# A nanobody against a RelE/ParE family toxin

A mostly helical surface that mixes nonpolar side chains with acids and amides poses a chemical problem: a binder must cover the greasy parts without stranding polar groups away from water. The target presenting this surface is a type II toxin-antitoxin system RelE/ParE family toxin from the Telluria group.

Target sequence: MVRWSLAAAKLLAQTLEHIDTQDPGTALIIMQRVQSALDLIVLHPALGTPTTRPGIRWFAIPKTGHLIEYRAGKTGITVTRWARQARRRKG

Starting nanobody: QVQLVEYGGGSVQAGGYLRLSCVASGSISSFYSIGWYRQAPGKERELVASITLLGLTDYADSVKGRFTISRDNAKNTVYLQMNSLKPEDTAVYYCAAARSFRKALTYWGQGTQVTVSS

Predicted structure:
């Protein structure tokens, strides 16, 4: 089972609305990729990378430019943050 | 070419409950959101509740705490559990689905009557 914090849900909705304004239908594709990632994380809760915050992991959603942070619990996961993976590192 | 069909409407006394079903002819995973709207005689159609592909919900203030929307992708069905019904909930309830944020809801059902007697 997957739950979303109010804050994460609001940020996701803002992102999807913005994307859909530019390219109608892309928001649906993003939602589908997020759902696929969540399905995988539900099966393998330790798949994400640990953060410095106890019990919270992050996972980059393929082909979306975004990541989620989540907390794994007894009956499922809670998505606690939705964030753009837009920072670049010069190498 | 998507058809939405509402079930579960009827008459009930105030304080009662009903559960509405919206059955889609195609996959409900192809929509950004599916929701319930209602229209009482002489009033504008208003949003009651919606649910996205990811399970995120939105409710009108007038129904929060009393109504619950849910989805079952395997049955291509969206449900509205309506508890603690009031006479002001009397309306025709429509299921509607949207494929994007930019467009108004794209597909509409025929509607089902809900009547709450005091």
């Amino acid at each position: 089972m997957v739950r979303w914090s109010l804050a994460a849900a609001k940020l996701l909705a803002q992102t999807l609305e913005h994307i859909d304004t530019q390219d109608p239908g892309t928001a649906l594709i993003i939602m589908q990729r997020v759902q696929s990632a969540l399905d995988l994380i539900v099966l393998h809760p330790a798949l994400g990378t640990p953060t410095t915050r106890p019990g919270i992991r992050w996972f980059a959603i393929p082909k979306t430019g975004h990541l989620i942070e989540y907390r794994a619990g007894k009956t499922g996961i809670t998505v606690t943050r939705w964030a753009r993976q837009a920072r670049r590192r010069k190498g | 070419q998507v058809q939405l069909v509402e079930y579960g409407g009827g008459s009930v006394q105030a304080g009662g409950y009903l559960r509405l079903s919206c059955v889609a002819s195609g996959s409900i995973s192809s929509f950004y959101s599916i929701g319930w709207y209602r229209q009482a005689p002489g009033k504008e159609r208003e949003l009651v509740a919606s649910i996205t592909l990811l399970g995120l919900t939105d409710y009108a203030d007038s129904v929060k705490g009393r109504f619950t929307i849910s989805r079952d992708n395997a049955k291509n069905t969206v449900y509205l559990q309506m508890n603690s019904l009031k006479p002001e909930d009397t309306a025709v309830y429509y299921c509607a689905a949207a494929r994007s944020f930019r467009k108004a809801l794209t597909y509409w059902g025929q509607g089902t009557q809900v009547t709450v007697s005091s």

All structures and binding effects here come from computer modelling, not measurement. Numbering is sequential along each chain, not an antibody scheme. Each mutant is built on and compared with the template, the best design so far. The first template is the starting nanobody, which has no reliably modelled pose.

## The CDR1 and CDR3 loops

For binding the target, S29R in CDR1 is predicted to be neutral. Neither serine nor arginine gives a dependable pose, so there are no contacts to interpret, and the template stays.

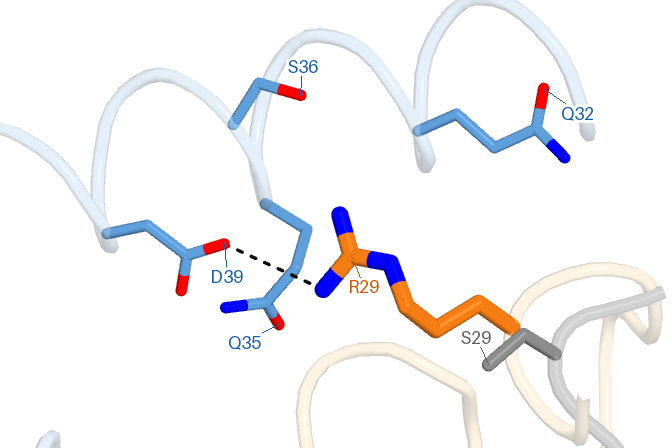
S29R near target Q32, Q35, S36 and D39, with the old side chain gray, the new one orange and target residues blue. Each close-up shows one of several predicted models, with close polar atoms joined by dashes; a bond that most other predictions lack is treated as absent in the text.

If S30N in CDR1 and F101R in CDR3 are applied, predicted binding goes up sharply. A defined pose appears, with binder N30 grazing target L28 and Q32. Binder R101 lies against target E17 and D20, making a salt bridge to the first and a backbone hydrogen bond with the second. A cation plausibly suits this acidic patch better than phenylalanine, though the pair does not separate the two changes. This mutant becomes the template.

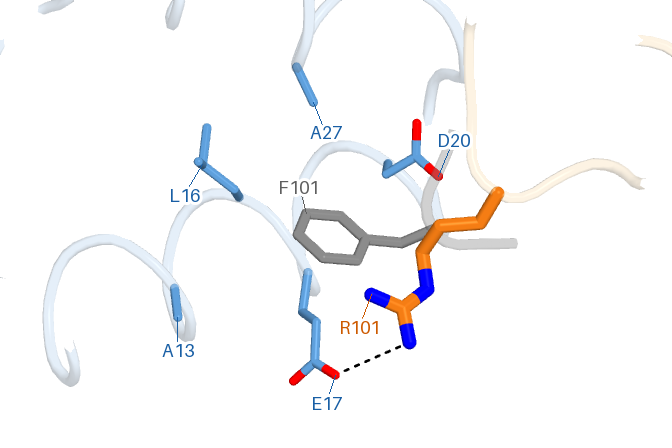
F101R with target A13, L16, E17, D20 and A27.

R99S in CDR3 is expected to make a poorer binder than the template. Both side chains only brush target L28. Binder R102 gains a backbone hydrogen bond with target D20 but leaves P24, so the cost may lie in how the loop sits. The change is dropped.

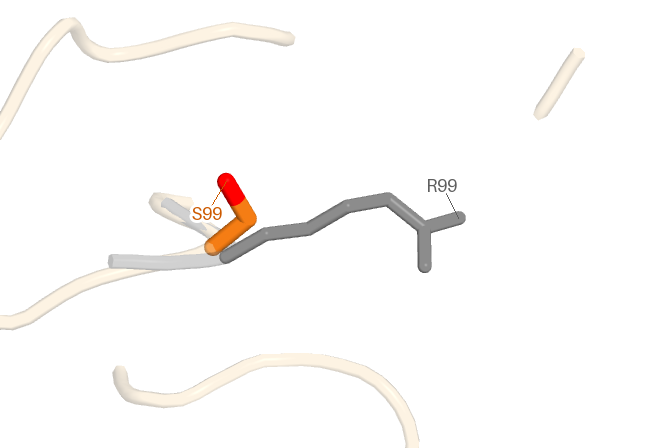
R99S, with no target residue close enough to draw.

## Around target M31 and the neighboring loop

Once Y32N in CDR1 and S100W in CDR3 are made, the modelled interaction is severely undermined. In the template, binder Y32 rests on target A27 and M31, while S100 skims target D20, P24 and G25. The mutant has no reliable pose and is discarded. Losing the aromatic cover or crowding the target's loop could each be responsible.

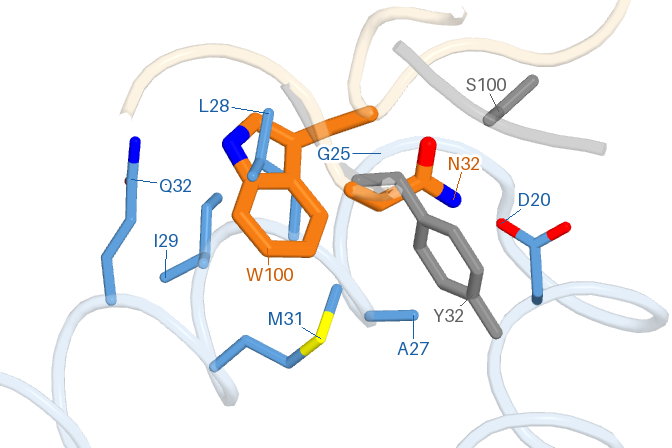
S100W and Y32N laid onto the template's pose, near target D20, G25, A27, L28 and M31.

With L53N in CDR2 and S100F in CDR3, predicted affinity falls steeply. Binder L53 had packed against target M31 and Q32, and again no dependable pose survives. Asparagine is probably a poor partner for methionine, but this mutant also puts a ring at position 100, so the blame cannot be assigned. Neither change is kept.

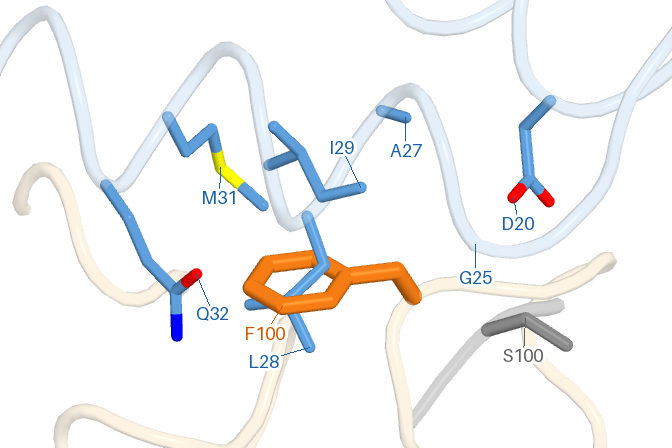
S100F laid onto the template's pose, near target D20, G25, A27, L28 and M31.

The combination of L54W in CDR2 and R99Y in CDR3 is predicted to be highly detrimental. Binder L54 had nestled against target M31, V34 and Q35, with R99 at the edge of target L28. The pose is lost, perhaps because tryptophan overfills the leucine's space, although the tyrosine may contribute. The template stands.

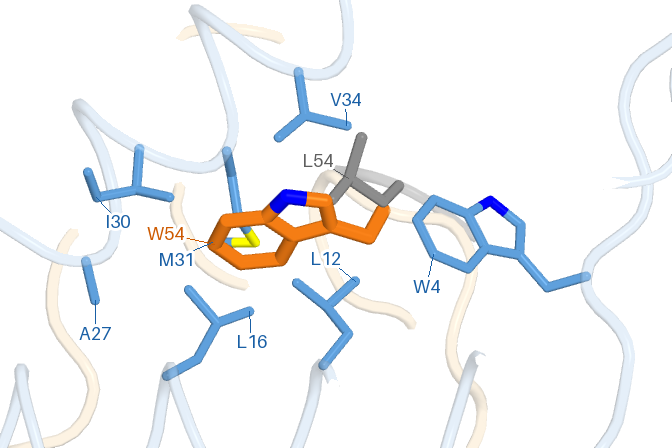
L54W laid onto the template's pose, near target W4, L12, L16, M31 and V34.

If L56F is applied in CDR2, binding is expected to go up. Leucine reaches target W4 and A9, and phenylalanine keeps both while adding L12. Fuller coverage of this nonpolar patch seems to outweigh the loss of binder R101's backbone hydrogen bond with target D20. F56 enters the template.

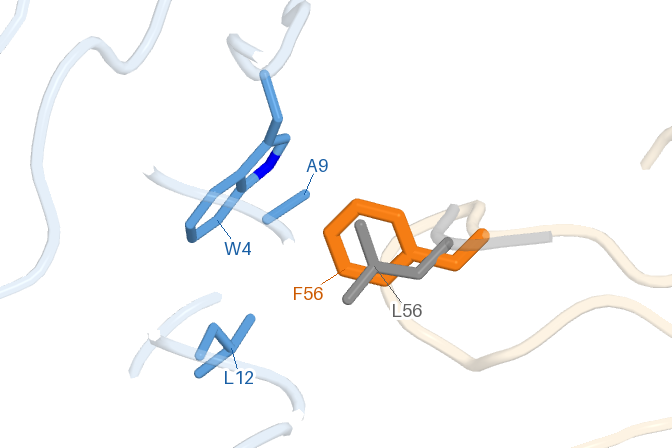
L56F with target W4, A9 and L12.

R99L in CDR3 is predicted to give a weaker binder than the template. Leucine, like arginine, makes only glancing contact with target L28, so the contacts do not explain the decline. R99 stays.

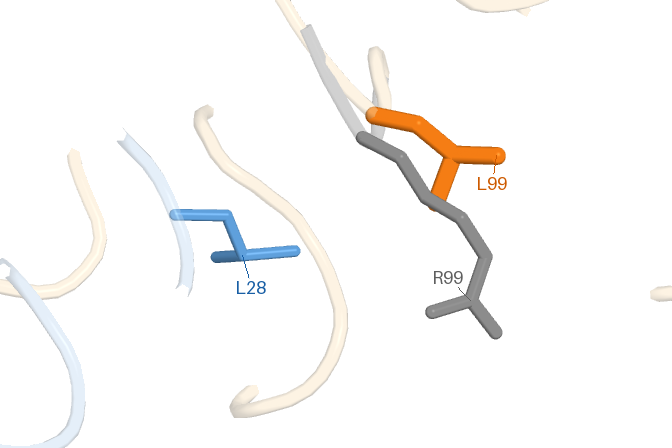
R99L beside target L28.

## The polar rim and nearby positions

Once S29R in CDR1 and L105P in CDR3 are made, the modelled interaction is strengthened. Binder R29 keeps serine's backbone hydrogen bond with target Q32 and adds a salt bridge to D39, while binder Y32 gains packing against target L28. Position 105 makes no lasting contact as either residue. S29R made no predicted difference earlier and may need an established pose to reach the acid, but an effect of proline on the loop cannot be excluded. Both changes carry forward.

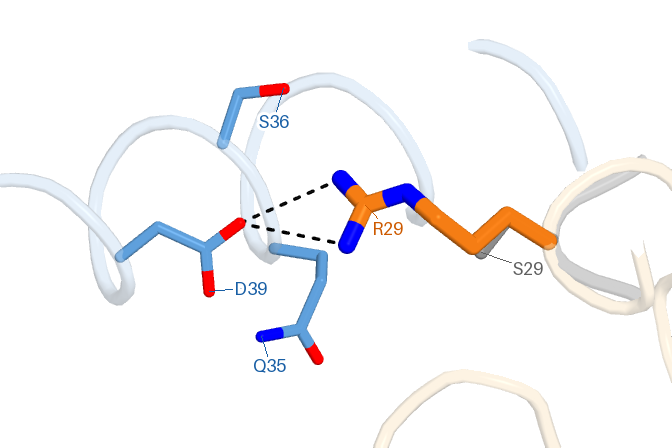
S29R with target Q35, S36 and D39.

When R99V and S100R go into CDR3, predicted affinity rises. Valine still only grazes target L28, but R100 lies against target P24, where serine had no stable contact in this template. Binder R101 also gains packing with target L16 and a salt bridge to D20. The pair may seat the loop better on the acidic patch, with neither change separately credited, and this mutant becomes the template.

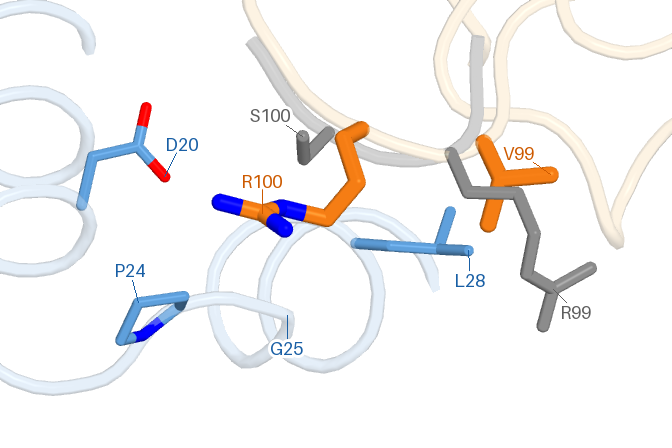
S100R and R99V with target D20, P24, G25 and L28.

Together, Y32F in CDR1 and G55S in CDR2 are predicted to be neutral. Binder F32 retains tyrosine's contacts with target L28 and M31 and adds L16 and A27, while position 55 has no steady partner before or after. The wider contact brings no clear benefit, and the template stays.

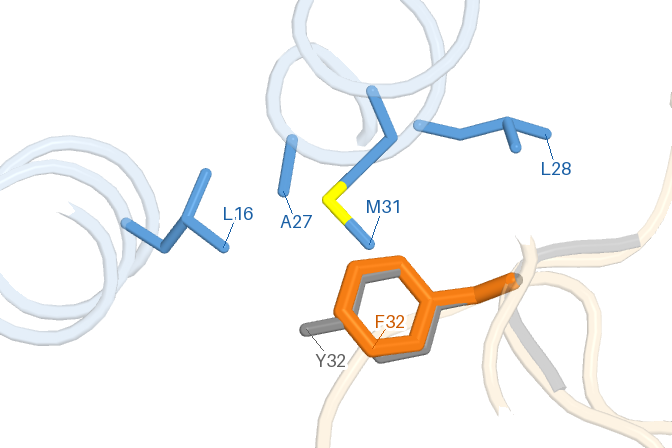
Y32F with target L16, A27, L28 and M31.

If R101F restores the original CDR3 residue, predicted binding goes down. The ring still covers target L16, E17 and D20 and adds A13, but both salt bridges disappear. New links from binder R100 to target D20 and binder N30 to target Q32 do not make up the loss. This single change suggests that charge matters here beyond packing, and R101 is retained.

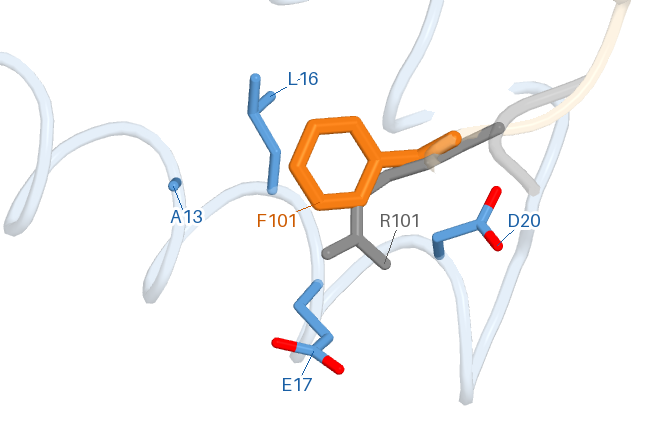
R101F with target A13, L16, E17 and D20.

Y32F alone is expected to be on par with the template. This CDR1 ring again extends from target L28 and M31 to L16 and A27. The tyrosine hydroxyl appears dispensable, but removing it offers no advantage, so Y32 stays.

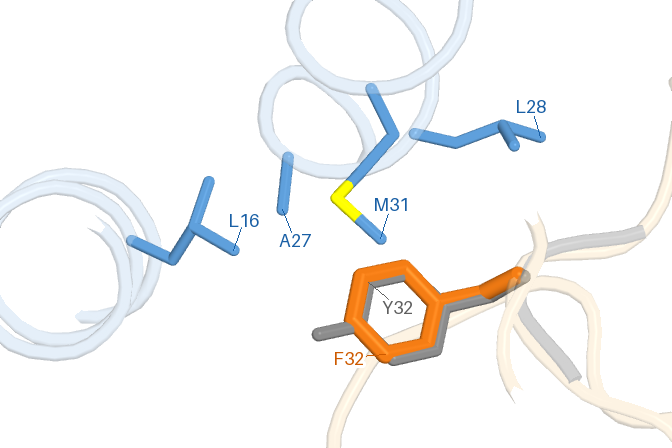
Y32F on its own, with target L16, A27, L28 and M31.

Once T106D is made in CDR3, the modelled interaction is preserved. Neither residue holds a contact with the target, which probably explains why the added charge is tolerated. Binder R101 picks up target A27 without evident gain, and the change is not adopted.

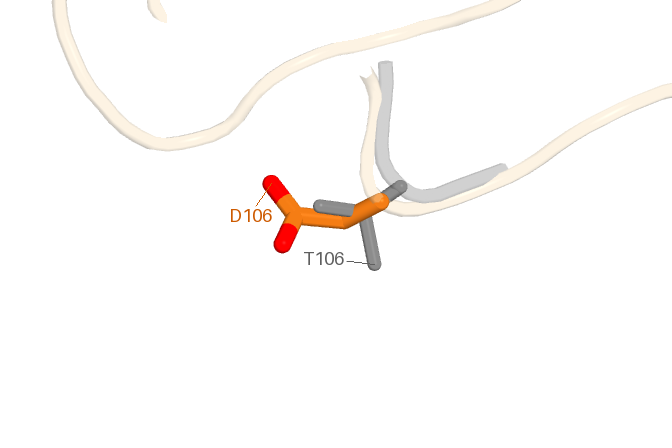
T106D, with no target residue within drawing range.

## Along the helix from target L28 to D39

With R29G and F31H in CDR1, predicted affinity falls heavily. Glycine keeps the backbone hydrogen bond with target Q32 but loses arginine's hydrogen bond to S36 and salt bridge to D39. Binder H31, like phenylalanine, just brushes target L28. The lost polar links are the most visible explanation, though glycine's flexibility or the histidine may also matter. The mutant is discarded.

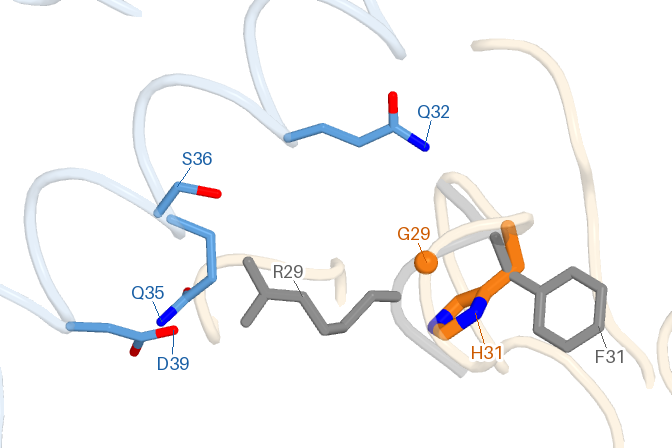
R29G and F31H with target Q32, Q35, S36 and D39.

Pairing L54F in CDR2 with R102K in CDR3 is predicted to be very detrimental. The pose shifts: binder residue 54 leaves target M31, V34 and Q35 for W4, A9 and L12, and binder F56 reaches target L6. Binder K102 touches target E17 without arginine's salt bridge. Binder R29 loses its hydrogen bonds with target Q32 and S36, and binder Y32 comes off target L28. As with tryptophan, a ring at 54 may fit poorly, but neither was tried alone. The template is unchanged.

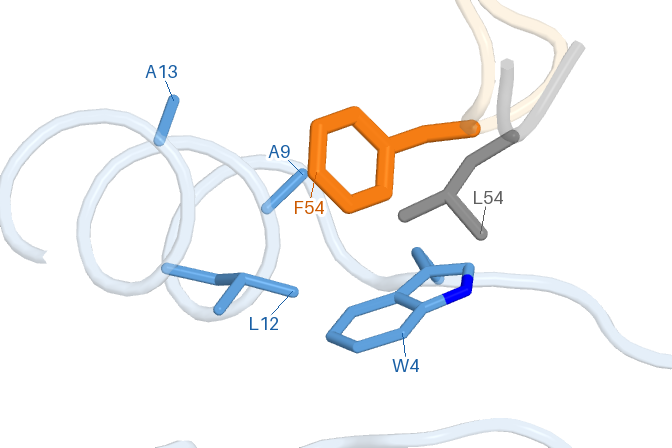
L54F with the old binder laid onto the new pose, near target W4, A9, L12 and A13.

If T52V is applied in CDR2, binding is expected to go down. Threonine only skims target M31, whereas valine packs against it, so the contacts do not account for the loss. The hydroxyl might help support the loop. T52 stays.

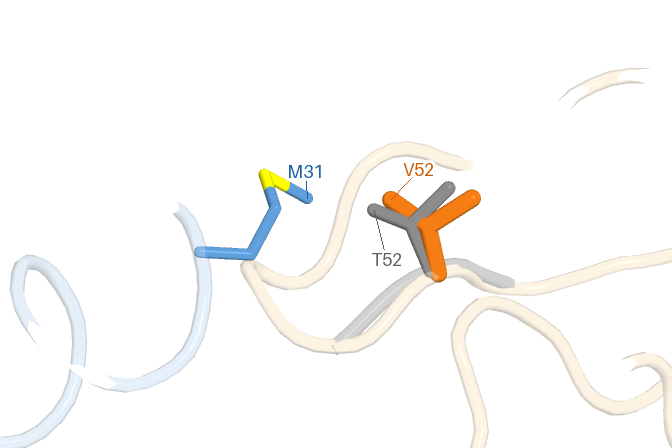
T52V beside target M31.

## The whole interface

The best design carries S29R, S30N, L56F, R99V, S100R, F101R and L105P. It has a confidently modelled interface and is predicted to bind far better than the starting nanobody.

Final sequence: QVQLVEYGGGSVQAGGYLRLSCVASGSIRNFYSIGWYRQAPGKERELVASITLLGFTDYADSVKGRFTISRDNAKNTVYLQMNSLKPEDTAVYYCAAAVRRRKAPTYWGQGTQVTVSS

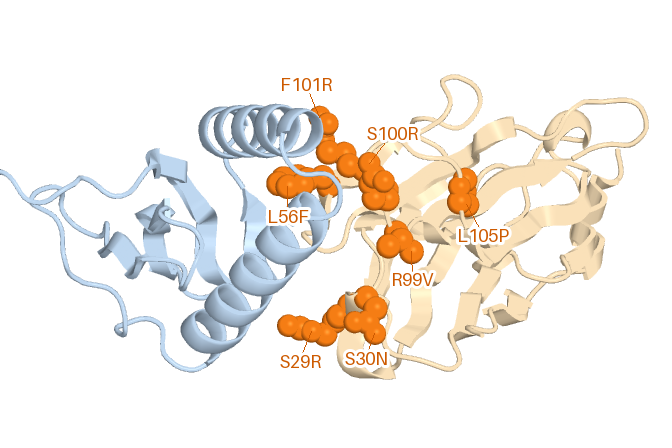
The final complex, with the target pale blue, the binder pale orange and side chains that differ from the start as orange spheres.

The predictions favor a nonpolar center flanked by arginines. In the center, binder position 32 suits an aromatic ring, tyrosine or phenylalanine, over target L28 and M31. Binder L53 and L54 cover target M31 and Q35, reaching Q32 and V34 respectively, and phenylalanine is preferred to leucine at 56 against target W4, A9 and L12.

On one flank, binder R101 pairs with target E17 and D20, R102 with E17, and R100 rests on P24. On the other, binder R29 engages target Q32, S36 and D39. Single changes support F56 and R101 most directly.

The models argue against phenylalanine at 101, valine at 52, and replacing R99 with serine or leucine. Rings at 54 or 100, asparagine at 32 or 53, glycine at 29 and lysine at 102 also warrant caution, though each appears only in a paired mutant. Extra nonpolar contact alone does not reliably improve predicted binding, and it is a poor trade for the salt bridges at binder position 101.